# A nanobody against a putative quinol monooxygenase

The surface this nanobody covers combines helices, strands and loops of its target, a putative quinol monooxygenase from Actinomycetes. It presents hydrophobic side chains, exposed backbone and a few charges. None of these binders has been made or assayed, so every structure and binding effect is a prediction.

Target sequence: MSNNTDVVVVATLIPRAGKEAALEEALRAAVRGAHQEHGCRRYALHRTIRGGEGLVVIEHWDSADALAAHGKGEPFTSLAAQFEDLLAEPLRATVLASLPEGDPTLGRL

Starting nanobody: QVQLVESGGGLVQPGRSLRLSCAASGYDIDAYYMAWYRQAPGKQRELVASIIWGDTPQYADSVKGRFTISRDNGKNTVYLQMNSLKPEDTAVYYCNVDSQGYWGQGTQVTVSS

Folding the sequences together gives this model.
């Protein structure tokens, strides 16, 4: 289709007050599921330490098509079904194209 | 070069409806995260509604049940249907492709008696 280059996603999820642990558990389940999906290079959960808030997932997919398939897959749809209960605001996501430089390992994900 | 053009804003009385449109060019909205934000005078921009790849809509609590986000891939356009408008919905509404700095110019919505 229009893009067969790998993509990176940075997703930020802000829990409702009192839903912090529940959101983390839901995201841990989504991590385990996403790792089984075709085209997943990375799906990694992080907690913000400073400079922001909430939980952050850093994702790496073989292609935009793999990301689109993830968006329709059970790991994501099961997580998204909980968003109204768990999130204080809609999920924010940034989709990135790699700009590799220097060392082939250090200069890209 | 991505271009986003918002339209559909205006001045309306409380309880009325408006439909906002965001026409995208140079960008395939099927492949990305699309969102509507709003910014009232003196306030921070807030995320109002989004469509995540996989067609999952999300809404801020303040608009849930009243606003509906949708898209038309054939027209490369995303919409925000705003029903039961309240004075607190008064803001400039922005369409955004969440891929680093692609913003439309915004469309003013004013809800006043």
């Amino acid at each position: 289709m229009s893009n067969n280059t790998d993509v990176v996603v940075v997703a930020t999820l802000i829990p409702r007050a009192g839903k912090e642990a529940a959101l983390e558990e839901a995201l841990r389940a989504a991590v385990r599921g996403a790792h089984q999906e075709h085209g997943c290079r990375r799906y990694a959960l992080h907690r913000t330490i400073r400079g922001g808030e909430g939980l952050v997932v850093i994702e790496h997919w073989d292609s935009a098509d793999a990301l689109a398939a993830h968006g329709k897959g059970e790991p994501f749809t099961s997580l998204a079904a909980q968003f109204e209960d768990l999130l204080a605001e809609p999920l924010r996501a940034t989709v990135l194209a790699s700009l590799p430089e220097g060392d082939p390992t250090l200069g890209r994900l | 070069q991505v271009q986003l053009v918002e339209s559909g804003g205006g001045l309306v009385q409380p309880g009325r409806s408006l439909r906002l449109s965001c026409a995208a060019s140079g960008y395939d909205i099927d492949a990305y995260y699309m969102a509507w934000y709003r910014q009232a005078p003196g306030k921070q921009r807030e995320l109002v509604a989004s469509i995540i790849w996989g067609d999952t809509p999300q809404y801020a609590d303040s608009v849930k049940g009243r606003f509906t986000i949708s898209r038309d891939n054939g027209k490369n356009t995303v919409y925000l249907q705003m029903n039961s408008l309240k004075p607190e919905d008064t803001a400039v509404y922005y369409c955004n492709v969440d891929s680093q700095g692609y913003w439309g110019q915004g469309t003013q919505v004013t809800v006043s008696s």

Numbering is sequential along each chain, with no antibody scheme applied. The covered surface includes the target's helical residues L67, F76 and F83, the loop residues P90 and L91, and the adjoining strand from R92 to V95.

Every replacement is in the binder. Each candidate is built from and compared with the reference, the best design so far, which is initially the starting nanobody.

## I52A

The CDR2 replacement I52A underperforms in silico. In the reference, the binder's I52 rests against target F76 and L91, but the candidate cannot be placed reliably on the target. Alanine is probably too short to bridge these two hydrophobic side chains.

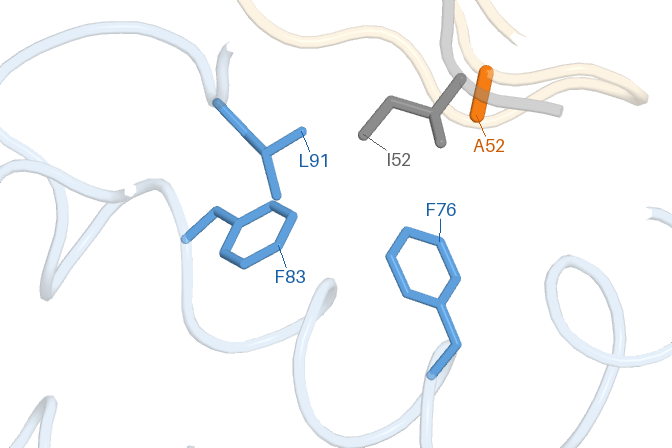
I52A, overlaid on the reference pose near target F76, F83 and L91, with the old side chain gray, the new one orange and target residues blue. Here and below, any dashes link polar atoms that lie close in one sampled model; the discussion ignores those that don't recur across predictions.

## Y32T, Y33K and G54R

Combining Y32T and Y33K in CDR1 with G54R in CDR2 is predicted to be very damaging. In the reference, Y32 touches target V95, while Y33 lies along target L91, R92 and A93 and hydrogen-bonds to the L91 backbone. The binder's G54 grazes target G71 and K72.

No dependable binding arrangement emerges. Two aromatic rings vanish and positive charges arrive near the target's R92 and K72, so several causes are plausible.

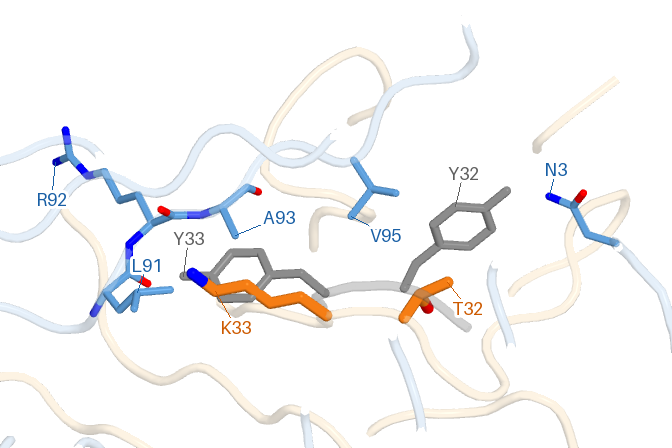
Y33K and Y32T, overlaid on the reference pose near target L91, R92, A93 and V95.

## Y33W, S50W and D98N

This candidate, with Y33W, S50W in CDR2 and D98N in CDR3, underperforms severely in silico. The reference's S50 only brushes target P90 and L91, and its D98 skims the target strand from A93 to V95. With the replacements, the complex becomes uncertain. Two tryptophans may crowd the target's L91, and neither has tyrosine's hydroxyl.

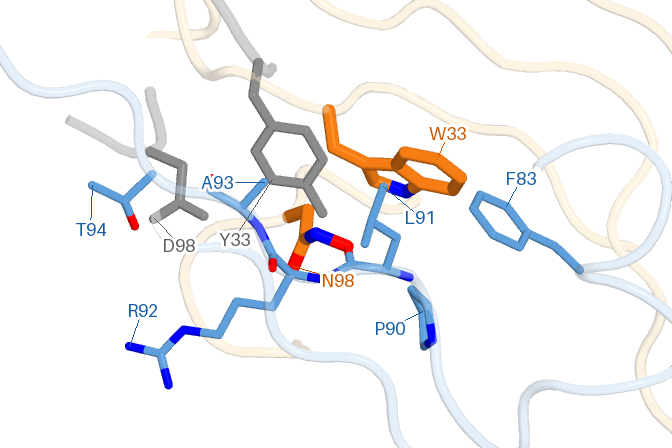
Y33W and D98N beside target F83 and P90 through T94.

## S50R

On its own, S50R is predicted to be highly damaging. Serine's light touch on target P90 and L91 gives way to an unresolved binding mode. A residue with little contact need not have room to grow: arginine probably forces a long, charged chain into a confined, largely nonpolar spot.

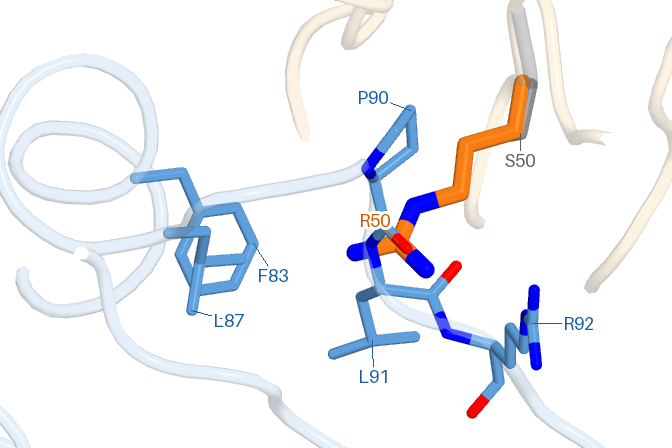
S50R, overlaid on the reference pose near target F83, L87, P90, L91 and R92.

## I52M

The I52M candidate underperforms in silico. Where isoleucine meets target F76 and L91, methionine yields no trustworthy placement. Both residues are hydrophobic, so shape probably matters, with a compact, branched side chain fitting better than a long, flexible one.

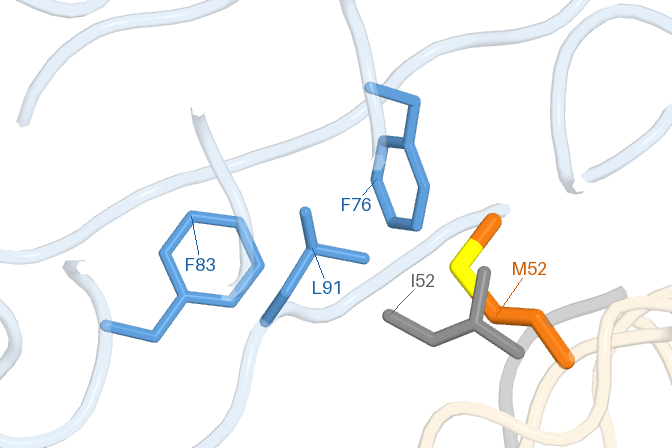
I52M beside target F76, F83 and L91.

## Y33R

Y33R is predicted to do substantial damage. The tyrosine offers a flat ring to target L91 through A93 and a hydrogen bond to the L91 backbone, whereas the arginine candidate has no well-defined position. Arginine can donate hydrogen bonds, but its geometry differs and its charge may be repelled by target R92.

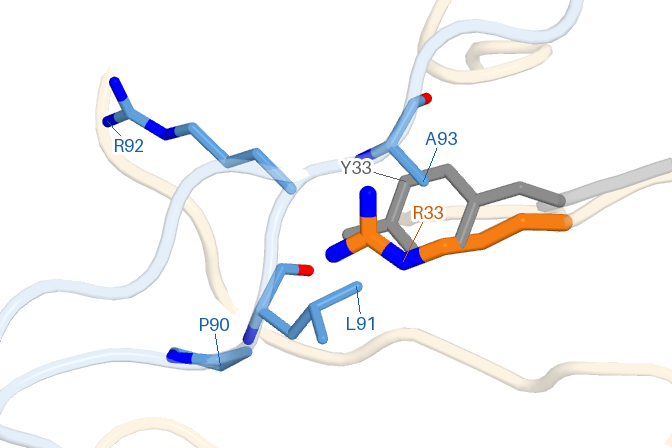
Y33R, overlaid on the reference pose near target P90 through A93.

## S99G

In CDR3, S99G outperforms the reference in silico and is carried forward. Serine just reaches target T94, and glycine lightly touches both A93 and T94. Elsewhere, the binder's Q58 loses its packing against target L91.

These small shifts do not explain the gain. Glycine allows backbone angles that other residues resist, which may help CDR3 settle beside the target strand.

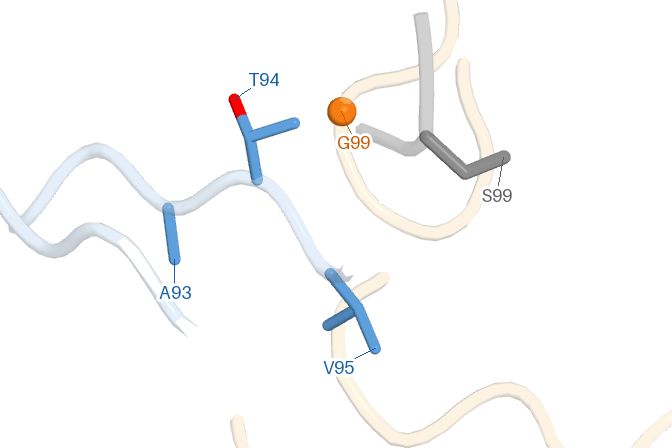
S99G beside target A93, T94 and V95.

## Y33L, S50V and D98P

Together, Y33L, S50V and D98P underperform by a wide margin in silico. In the current reference, D98 lies against target V95, and their backbones share a hydrogen bond. The candidate has no reliable fit.

Proline lacks a backbone NH and could disrupt that pairing. However, leucine and valine also remove the hydroxyls of Y33 and S50 near target L91, so the blame cannot be assigned.

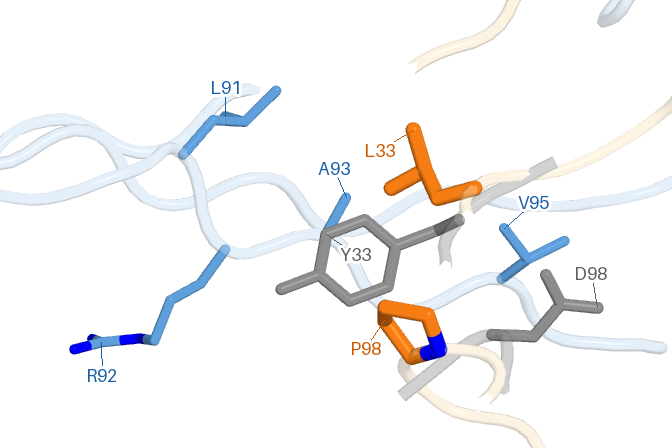
Y33L and D98P beside target L91, R92, A93 and V95.

## Y33L

Taken alone, Y33L is predicted to be damaging. Leucine retains contact with target A93 but gives up L91, R92 and the hydrogen bond. The binder's Q58 regains target L91, yet Y32 leaves target L67 and D98 loses its backbone bond to V95. Tyrosine's reach and polar tip thus appear to help position the wider interface.

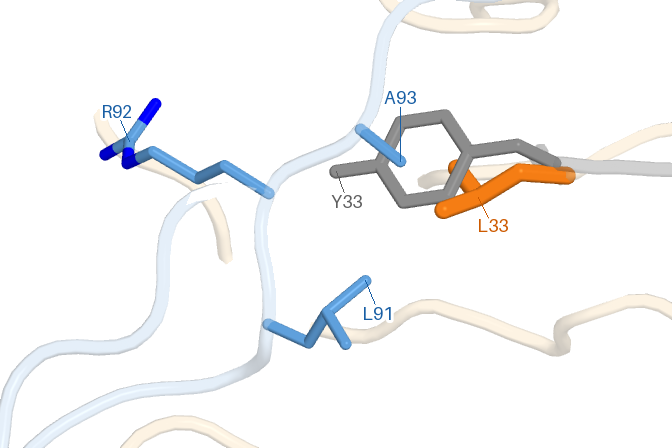
Y33L beside target L91, R92 and A93.

## Y32P, S50R and T56N

The combination of Y32P, S50R and the CDR2 replacement T56N is predicted to be severely damaging. In the reference, Y32 leans on target L67, S50 sits near P90 and L91, and T56 meets F76. How the candidate would bind is unclear. S50R was very damaging alone and may suffice here, though proline could distort CDR1 and asparagine lacks threonine's methyl group.

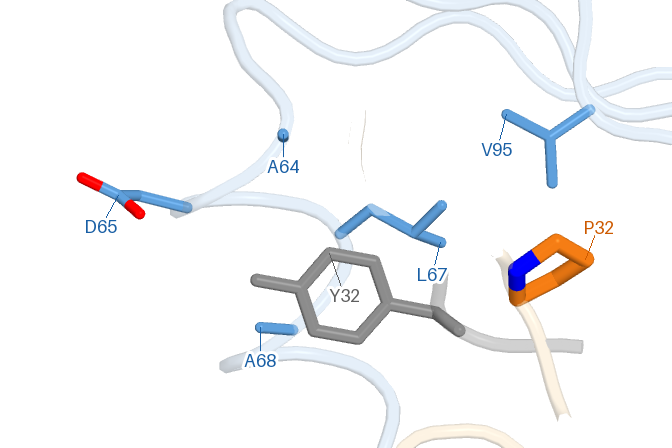
Y32P beside target A64, D65, L67, A68 and V95.

## D98Y

D98Y underperforms sharply in silico. Aspartate lies against target V95 with their backbones bonded, while the tyrosine candidate finds no convincing orientation. Even a backbone bond depends on the side chain fitting, and a bulky ring may hold the two chains apart.

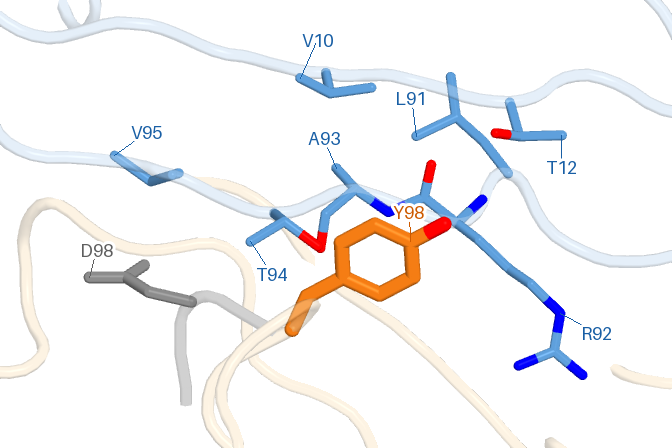
D98Y, overlaid on the reference pose near target V10, T12 and L91 through V95.

## G101P

The CDR3 replacement G101P is predicted to be advantageous, and this candidate becomes the reference. Neither glycine nor proline keeps a lasting contact with the target, so contacts offer no explanation. Proline may stiffen the loop in a shape suited to binding.

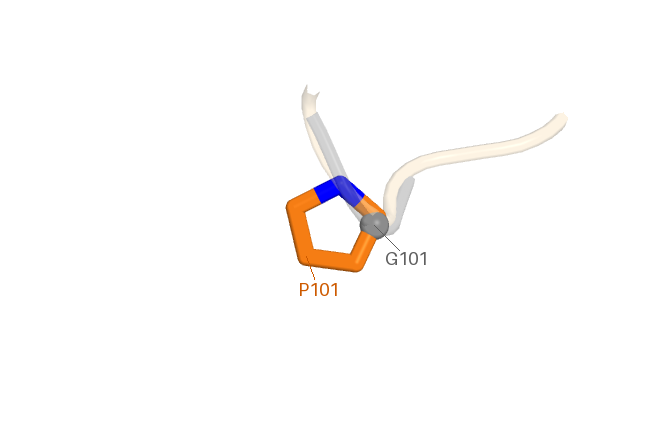
G101P, with no target residue close enough to be drawn.

## Y33S, G54Y and D98I

With Y33S, G54Y and D98I, the candidate greatly underperforms in silico. Its placement is uncertain, leaving no support for the reference's contacts of Y33 with target L91 or D98 with target V95. Serine is probably too short to stand in for tyrosine, and isoleucine may crowd the strand. A ring at binder position 54 might also collide with target G71 and K72.

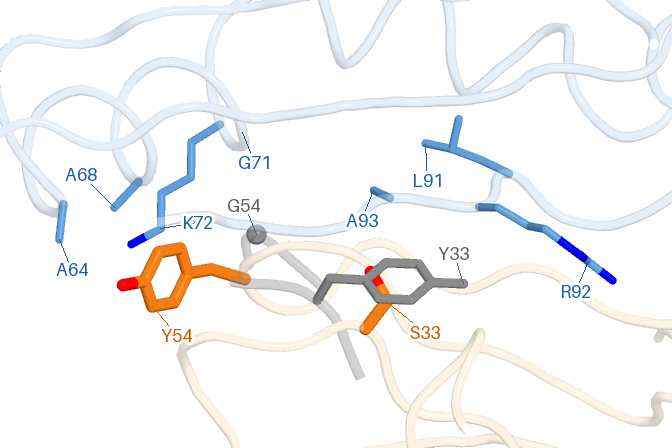
G54Y and Y33S beside target A64, A68, G71, K72 and L91 through A93.

## S50N

S50N underperforms in silico. In this reference, S50 hydrogen-bonds to the backbone of target L91, and asparagine does the same. The differences lie elsewhere. The binder's Y32 trades target G71 for A64, and W53 in CDR2 moves from target A68 and K72 to V9 and L67. The longer side chain may shift the loops into a fit that suits these neighbours less well.

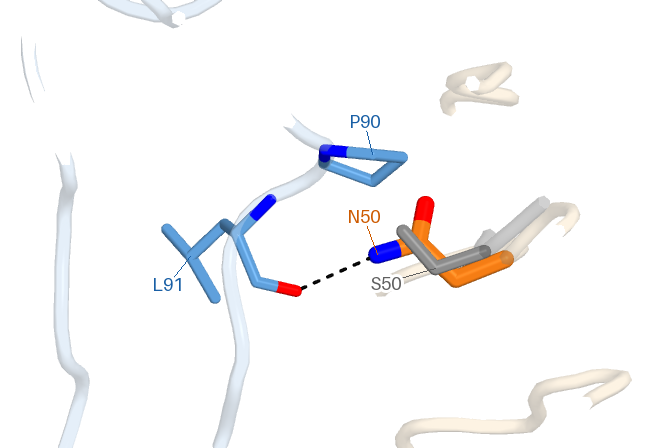
S50N beside target P90 and L91.

## Y32M, S50N and P57T

Y32M, S50N and the CDR2 replacement P57T jointly outperform the reference in silico, and all three are kept. Y32 touches target L67, G71 and V95, whereas methionine settles against L67 and A68. N50 preserves the bond to the L91 backbone, and position 57 has no persistent target contact before or after. The binder's I52 gains target L91, and W53 again exchanges A68 and K72 for V9 and L67.

Since S50N alone underperforms, its context evidently matters. Flexible methionine may accommodate the shifted fit, or threonine may relax CDR2, but neither is tried separately.

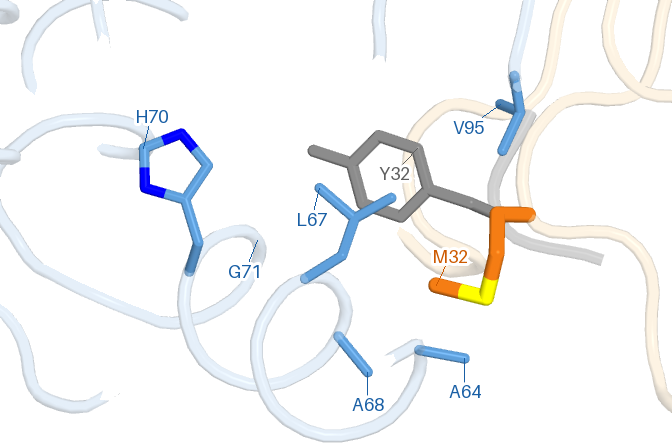
Y32M beside target A64, L67, A68, H70, G71 and V95.

## Q58W

In CDR2, Q58W is predicted to be strongly damaging. Glutamine lies against target F83 and P90 while hydrogen-bonding to the L91 backbone. With tryptophan, no credible complex is obtained. The hydrophobic surroundings might seem to invite a ring, but it probably cannot fit while satisfying that backbone group.

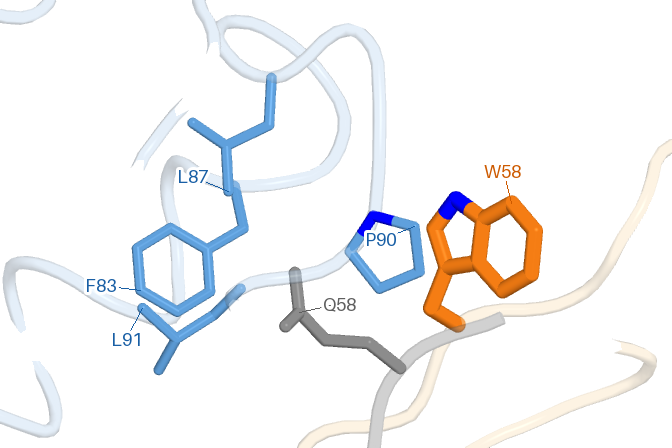
Q58W beside target F83, L87, P90 and L91.

## Q58E, D98F and G99Q

The candidate carrying Q58E, D98F and G99Q underperforms heavily in silico. It has no settled binding mode to match the reference's bonds from Q58 to target L91 and from D98 to target V95. Glutamate lacks glutamine's amide donor and brings charge beside target F83. Phenylalanine and glutamine add bulk where D98 and G99 approach the target strand. Any of these could contribute.

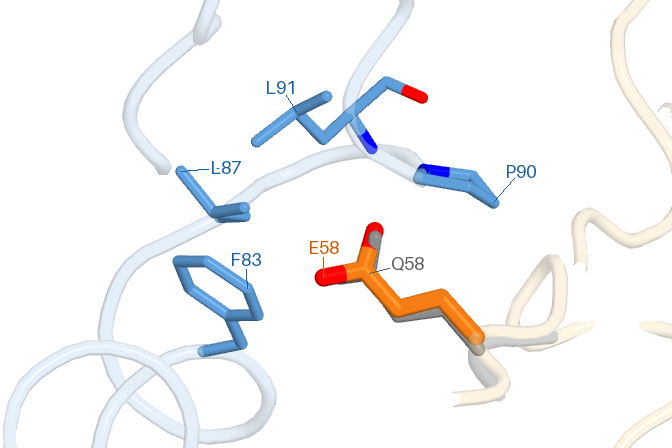
Q58E, overlaid on the reference pose near target F83, L87, P90 and L91.

## G99S

Restoring serine with G99S is predicted to be damaging. Glycine only skims target A93 and T94, whereas serine hydrogen-bonds to the A93 backbone and presses against T94. The binder's T56 gains target F83 and Q58 gains L91, while I52 loses L91.

An added hydrogen bond does not guarantee a better design. The loss of I52's contact or of glycine's backbone freedom may outweigh it.

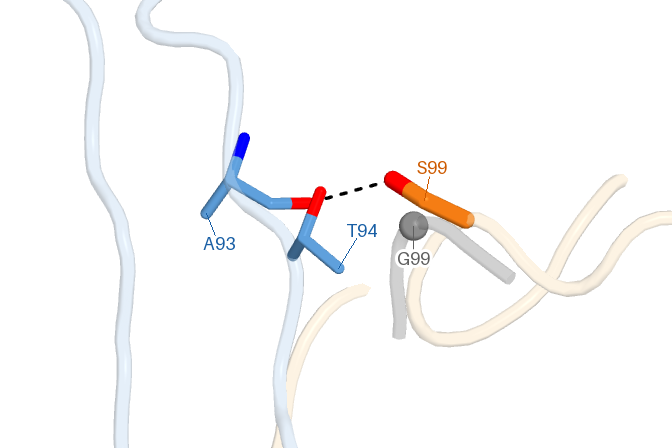
G99S beside target A93 and T94.

## Y33F, I52V and G99V

Y33F, I52V and G99V together underperform drastically in silico. Phenylalanine keeps target A93 but loses L91, R92 and the hydrogen bond. V52 still meets target F76 and L91, while V99 loses glycine's slight contact with the strand. The binder's Q58 gains target L91, but T56 leaves F76 and Q100 loses its bond to the V95 backbone.

The missing hydroxyl and a constrained CDR3 are both plausible causes, though neither is isolated.

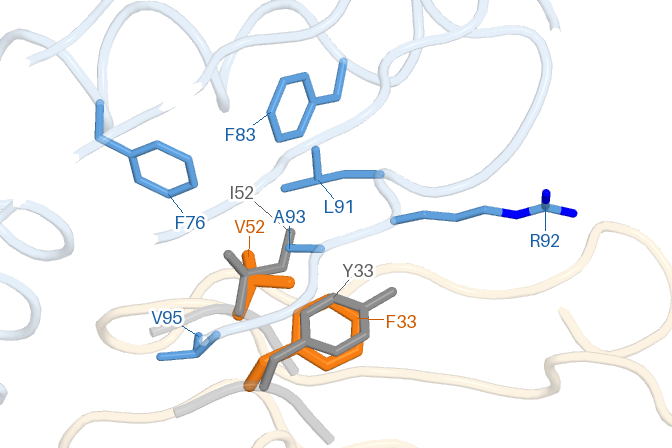
Y33F and I52V beside target F76, F83, L91, R92, A93 and V95.

## The resulting design

The best design carries Y32M, S50N, P57T, S99G and G101P. It far outperforms the starting nanobody in silico, and its interface is predicted with confidence.

Final nanobody: QVQLVESGGGLVQPGRSLRLSCAASGYDIDAMYMAWYRQAPGKQRELVANIIWGDTTQYADSVKGRFTISRDNGKNTVYLQMNSLKPEDTAVYYCNVDGQPYWGQGTQVTVSS

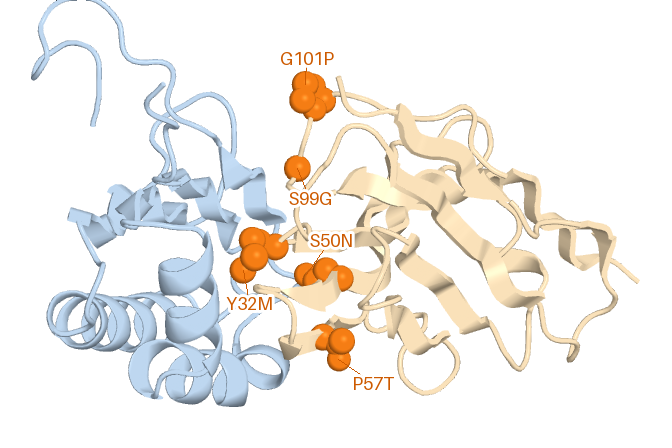
The final complex, with the target pale blue, the binder pale orange and side chains that differ from the start as orange spheres.

## What this target wants from a binder

The predictions favor polar groups aimed at the backbone of target L91, supplied by the binder's Y33, N50 and Q58. Tyrosine is preferred at 33 and glutamine at 58. Position 50 suits a small, neutral, polar residue, with asparagine favored only alongside Y32M and P57T.

Around this centre, the modelled interface relies on hydrophobic contact. Branched I52 bridges target F76 and L91, T56 meets F76, and M32 covers L67 and A68. The binder's W53 spans target V9, L67, G71, F76 and A93. In the framework, L47 meets target P90 and R92, while D61 and K64 form salt bridges with target R16 and E84, although none of these three is varied.

Along the target strand, the predictions favor D98 and Q100 bonding to the V95 backbone, with glycine at 99 and proline at 101. They argue against arginine at binder positions 33 and 50, bulky rings at 58 and 98, alanine or methionine at 52, and giving up the tyrosine at 33.